Biochemist: The target is pancreas/duodenum homeobox protein 1, from Desulfovibrionales.

Target sequence: MQAVFTPEVLEQIFPPERSHDFFEALYGDADDAAFDIQMGFAGANGEKVQFQFLLVQRPGKCLACNLTYGLPAVFSRHPVINIRKIVEEVADTLDLPASRLQWKLGQTEPRSHDLHAIPLTITIQPE

Starting minibinder: SLKIRRRVMARIRTEAEAKAKELIGVPGEEAMEALLDVIDRVLAEARVEFGLSDDEVTHLTTLGMHVIFQVFQALKNQ

Backbone model:
């Protein structure tokens, strides 16, 4: 799984432009954001594939001053994040029908003062 | 139309602000979910009332989330 979900593959699934467009939509100006969003691979075990959205503090900004604990609910519904499309592209990468994938967002996890994470767990269902 | 969009957005803001008053002291993730439900309800009603297309609903959802995030920030910065 790690050899499949390389940083290059994940950047194709969730490119930097989507982070910019999300903040443009959410704030009206992407320059007002204190962090950028990247998709990361966190591991796989059996039928579960663990991803995460990494909230990376911009230089000179304050990530901890932001309300990141409300973002999982926003991510689950926001048309620009578009979790359904992400899941479809993950399914494509795995050569599986998307109907076999279930997804769940976890609560925001402060990893450090300049890095928060929102877990995205994908579970591969039996046929 | 611009007129329908303005009415729907005003409804979202009014109802979100009213909902936020009920959410004082509520944990942030739960409060955000409750505010986002306002969008779902208003747009479900507006879709029927005004005959909105899927694309119009998607666009209004994006605009509605901007409003919801502003309301959420105001709630948590009180």

None of these binders has been made or assayed; structures and outcomes alike are predictions.

Does the p.Glu33Gln variant hold on to the target more tightly?

Structural biologist: Seemingly not; its predicted grip stays similar. Binder Glu33, on helix 2, rests against target Ala73 and forms a salt bridge with target Arg77. Neutral glutamine loses that bridge, and the one from binder Asp37 goes too, which suggests these charge pairs add little here. The starting design remains the current lead.

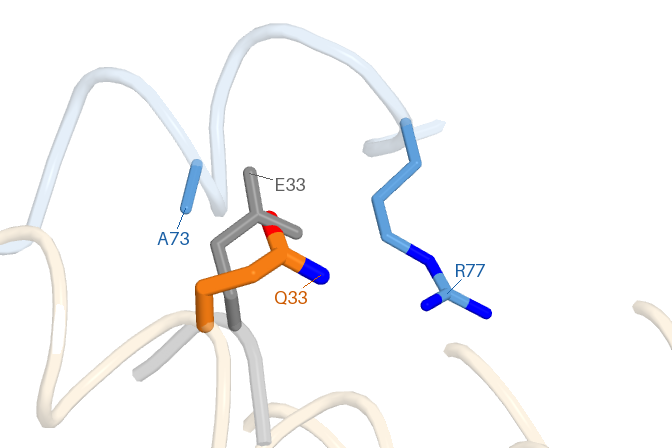
p.Glu33Gln beside target Ala73 and Arg77, with the old side chain gray, the new one orange and target residues blue. Dashes in these pictures mark polar contacts in a single prediction; the discussion ignores those that don't recur across predictions.

Biochemist: In short, what is the expected effect of p.Met65Ile?

Structural biologist: It is expected to enhance binding greatly. On helix 3, both side chains lie against target Arg77 and His78, so the contacts don't explain the gain. Isoleucine is branched and less flexible, and may fill the same space with less freedom to lose. This becomes the current lead.

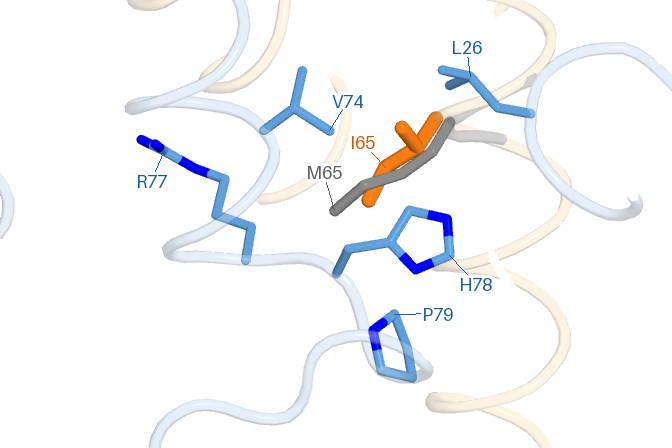
p.Met65Ile with target Val74, Arg77 and His78.

Biochemist: Evaluate the effect of p.Thr58Phe/p.Phe69Arg/p.Phe72Leu on affinity.

Structural biologist: Predicted affinity falls sharply. Along helix 3 of the current lead, Thr58 meets target Pro79, Phe69 meets target Leu26 and Tyr27, and Phe72 meets target Leu67 and Tyr69. The variant cannot be placed reliably. Putting a charge against a hydrophobic patch is a plausible cause, but this round doesn't separate the edits.

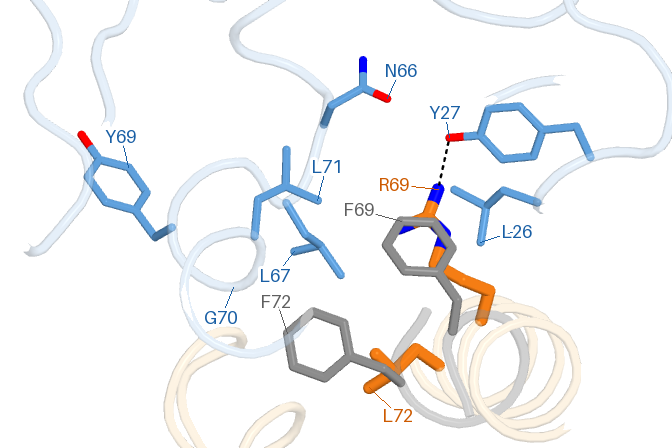
p.Phe69Arg/p.Phe72Leu with target Leu26, Tyr27, Leu67 and Tyr69.

Biochemist: Does p.Phe69Leu give a tighter hold?

Structural biologist: Seemingly not; the modelled grip loosens a great deal. Leucine keeps the contact with target Leu26 but no longer reaches target Tyr27. Being hydrophobic is apparently not enough, and the patch probably needs the broad aromatic ring. Binder Phe69 stays.

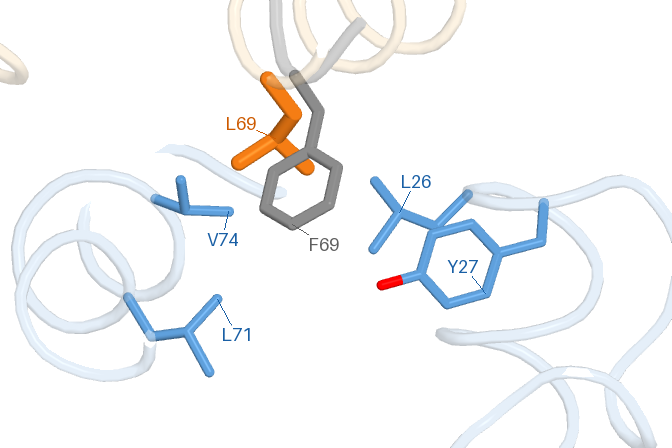
p.Phe69Leu near target Leu26 and Tyr27.

Biochemist: What should I expect from p.Met32Thr?

Structural biologist: It is expected to diminish binding severely. Binder Met32 stretches from helix 2 across target Gly70, Ala73 and Val74, whereas threonine reaches only Gly70. Binder Glu33 and Asp37 also lose their bridges to target Arg77. Those small target residues likely need a long nonpolar side chain to cover them, and methionine is retained.

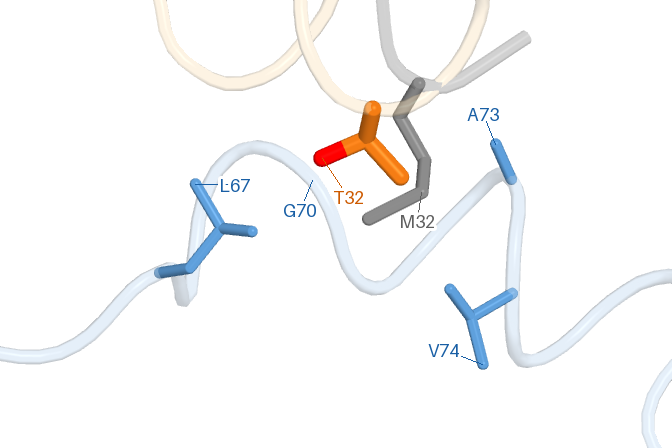
p.Met32Thr opposite target Gly70, Ala73 and Val74.

Biochemist: How does p.Glu29Ala affect affinity?

Structural biologist: There is no discernible effect on computed affinity. Binder Glu29, on helix 2, touches target Tyr69 and hydrogen-bonds to target Gln107, while alanine only grazes Tyr69. That bond seems dispensable, perhaps because water satisfies both partners about as well. The current lead is unchanged.

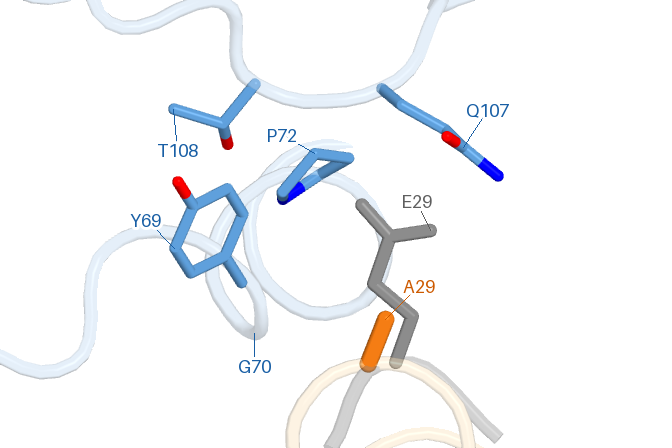
p.Glu29Ala with target Tyr69 and Gln107.

Biochemist: Does the p.Ile39Met variant hold on more tightly?

Structural biologist: Seemingly yes, by prediction. Binder Ile39, on helix 2, has no consistent target contact, and methionine just brushes target Arg77. So faint a contact hardly explains the gain, though the flexible chain might settle better behind the interface. The edit joins Ile65 in the current lead.

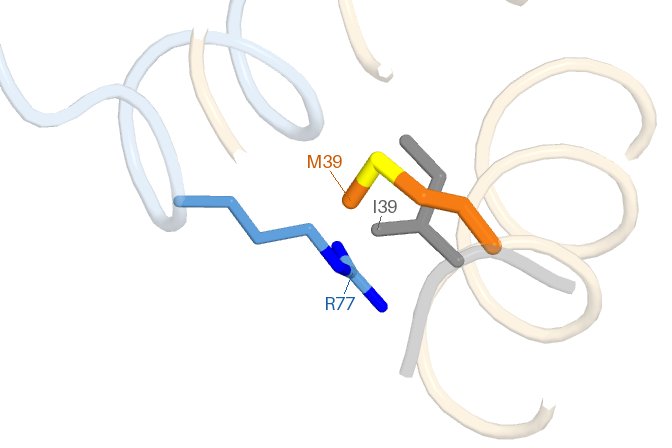
p.Ile39Met near target Arg77.

Biochemist: Briefly, what is p.Leu36Trp/p.Phe72Thr/p.Gln73Leu expected to do?

Structural biologist: It is expected to diminish binding greatly. In the current lead, Leu36 on helix 2 nestles against target Ala73, Val74 and Arg77, Phe72 leans on target Leu67, and Gln73 skims target Tyr27 and Leu67. No trustworthy arrangement emerges for the variant. Tryptophan may be too bulky and threonine may leave nonpolar surface uncovered, but no single edit can be blamed.

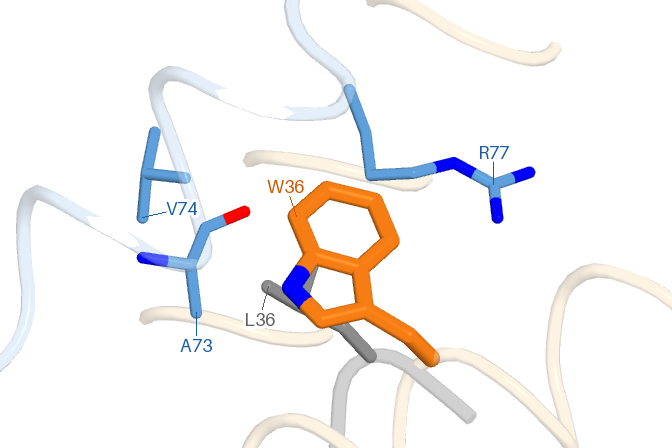
p.Leu36Trp with target Ala73, Val74 and Arg77.

Biochemist: Assess the affinity with p.Glu29Met/p.Glu33Tyr/p.Thr62Gln.

Structural biologist: Modelled affinity drops steeply. Beforehand, binder Glu29 contacts target Tyr69 and Gln107, Glu33 pairs with target Arg77, and Thr62 on helix 3 lightly touches target Ala25, His78 and Pro79. The variant's placement is too uncertain to show new contacts. Each glutamate can be replaced with little effect in earlier rounds, so added bulk is a possible culprit, though losing both charges together could also matter. None of these edits is kept.

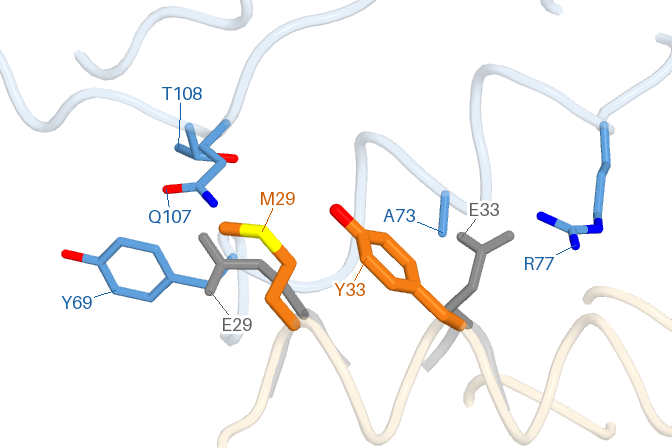
p.Glu29Met/p.Glu33Tyr laid onto the earlier design's pose, with target Tyr69, Arg77 and Gln107.

Biochemist: Is the grip any tighter with p.Gln73Met?

Structural biologist: Seemingly not; it is predicted to stay similar. On helix 3, methionine turns glutamine's glancing touch on target Leu67 into a fuller contact. The nonpolar pairing is sensible chemistry, yet it brings no evident gain, so binder Gln73 remains.

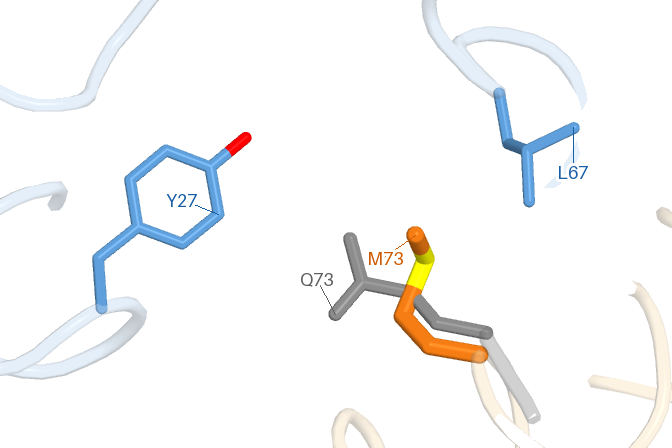
p.Gln73Met beside target Tyr27 and Leu67.

Biochemist: What is the expected effect of p.His66Lys?

Structural biologist: It is expected to enhance binding. Binder His66, on helix 3, hydrogen-bonds to the backbone of target Leu26. Lysine instead lies against that residue, and its long, flexible chain may fit better than a rigid ring. Meanwhile, binder Glu29 trades its contact with target Tyr69 for a hydrogen bond to target Gln107. Lys66 is carried forward.

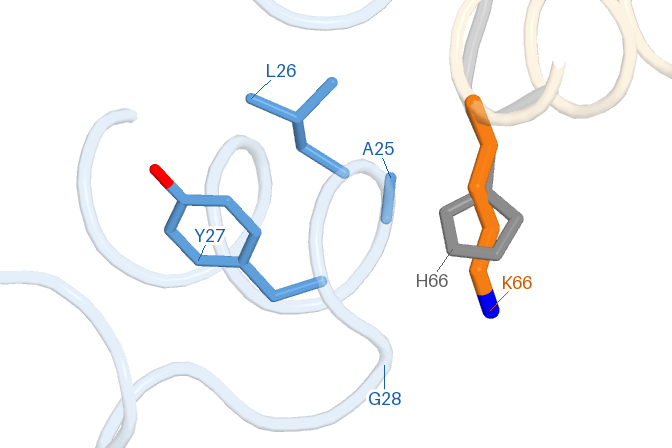
p.His66Lys with target Ala25, Leu26 and Tyr27.

Biochemist: Evaluate p.Gly28Glu/p.Glu29Ala/p.Asp37Gln for affinity.

Structural biologist: Predicted affinity increases. All three sit on helix 2. Binder Gly28 scarcely reaches target Tyr69, but glutamate lies against target Leu67 and Tyr69 and hydrogen-bonds to the backbone of target Thr68, Tyr69 and Gly70. Binder Ala29 gives up the bond to target Gln107, and Gln37 gives up the salt bridge to target Arg77.

Backbone NH groups at the start of a helix often lack partners, so a carboxylate suits this stretch of the target. That makes Glu28 an appealing explanation, but it is never tried alone and the gain belongs to the set. All three enter the current lead.

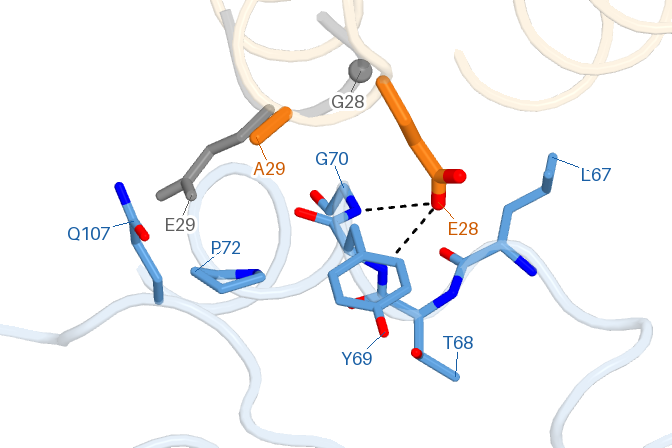
p.Gly28Glu/p.Glu29Ala with target Leu67, Thr68, Tyr69, Gly70 and Gln107.

Biochemist: Does p.Leu36Gln tighten the hold?

Structural biologist: Seemingly not; the computed grip loosens. Glutamine still touches target Arg77 and hydrogen-bonds to the backbone of target Ala73, but it loses leucine's packing against Ala73 and Val74. Binder Glu28 also loses its bonds to target Thr68 and Gly70, and binder Glu33 its salt bridge. The new polar bond apparently cannot repay those losses, so Leu36 stays.

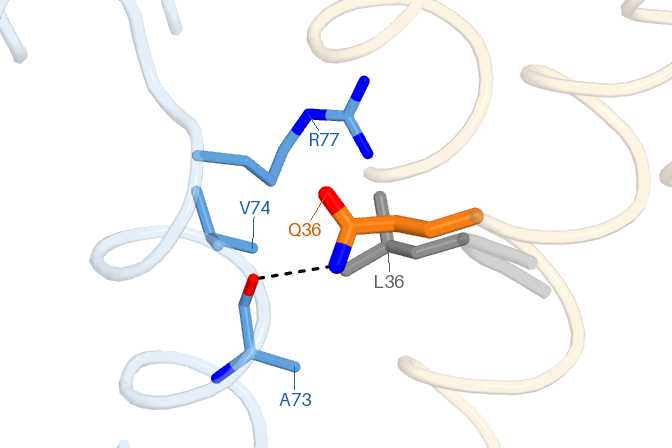
p.Leu36Gln opposite target Ala73, Val74 and Arg77.

Biochemist: What should p.Asp55Glu do to binding?

Structural biologist: It is expected to have no effect. Neither side chain at this helix 3 position makes lasting contact with the target, and the charge is the same. The current lead stands.

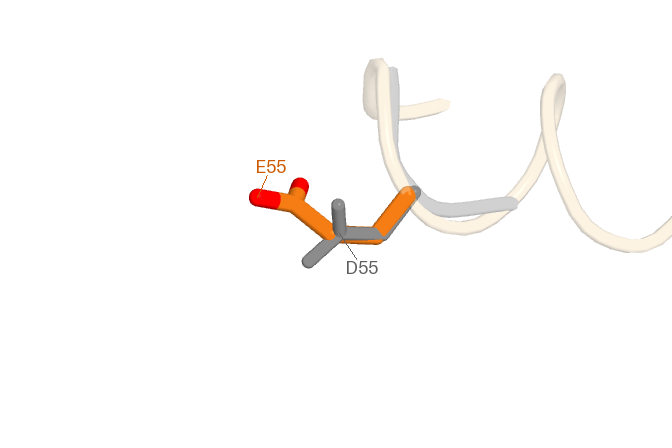
p.Asp55Glu, with no target residue close enough to be drawn.

Biochemist: What does p.Lys66Arg do to affinity?

Structural biologist: Nothing discernible, according to the prediction. Arginine exchanges lysine's contact with target Leu26 for hydrogen bonds to the backbone of target Glu24 and Ala25. The two long, positive side chains seem to serve about equally by different means, and lysine is kept.

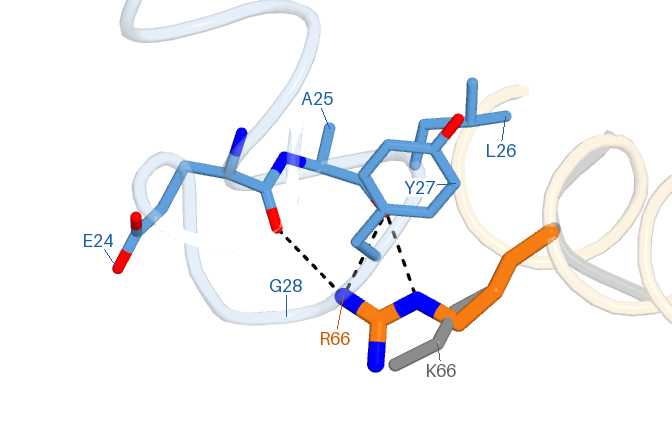
p.Lys66Arg near target Glu24, Ala25 and Leu26.

Biochemist: Does the p.Gln73Val variant hold the target more tightly?

Structural biologist: Seemingly not; its modelled grip stays similar. In the current lead, Gln73 rests on target Leu67, which the shorter valine only grazes. Together with the methionine round, this suggests a tolerant position. Glutamine stays.

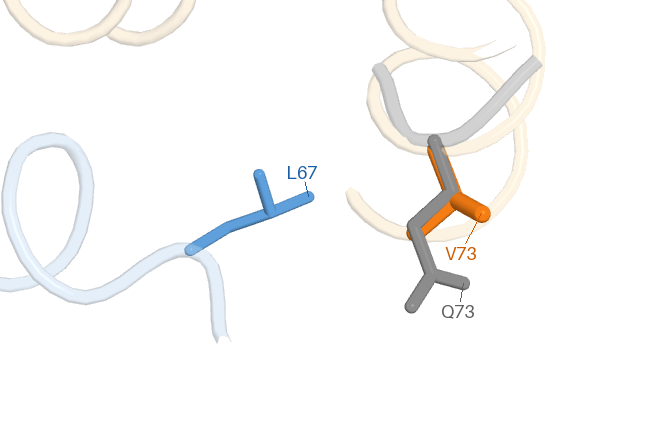
p.Gln73Val beside target Leu67.

Biochemist: Which design comes out best overall?

Structural biologist: The one carrying p.Gly28Glu/p.Glu29Ala/p.Asp37Gln/p.Ile39Met/p.Met65Ile/p.His66Lys. It is predicted to bind far better than the start, and its interface is modelled with confidence.

Its sequence: SLKIRRRVMARIRTEAEAKAKELIGVPEAEAMEALLQVMDRVLAEARVEFGLSDDEVTHLTTLGIKVIFQVFQALKNQ

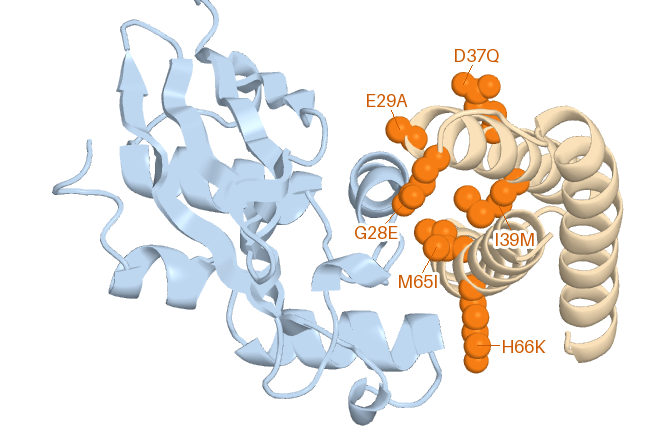
The whole final complex, with the target pale blue, the binder pale orange and side chains that differ from the start as orange spheres.

Biochemist: What does this target want from a binder?

Structural biologist: The predictions favor a closely fitted nonpolar center. On helix 2, that means long Met32 over target Gly70 and Val74, and Leu36 against target Ala73, Val74 and Arg77. On helix 3, it means branched Ile65 against target Arg77 and His78, and aromatic Phe69 across target Leu26 and Tyr27.

Around that center, they favor methionine at binder position 39, lysine or arginine at 66, and Glu28 facing the target backbone from Thr68 to Gly70, in company with Ala29 and Gln37. Binder Asp40 pairs with target Arg77, Thr58 and Thr61 meet target Pro79, and Phe72 and Lys76 meet target Leu67, though no round isolates their worth. The single edits at binder positions 29, 33, 55 and 73 change little.

The predictions argue against a short polar residue at binder position 32, a polar one at 36, and giving up the ring at 69. More tentatively, since those edits come in groups, they also discourage extra bulk or a new charge in the nonpolar center.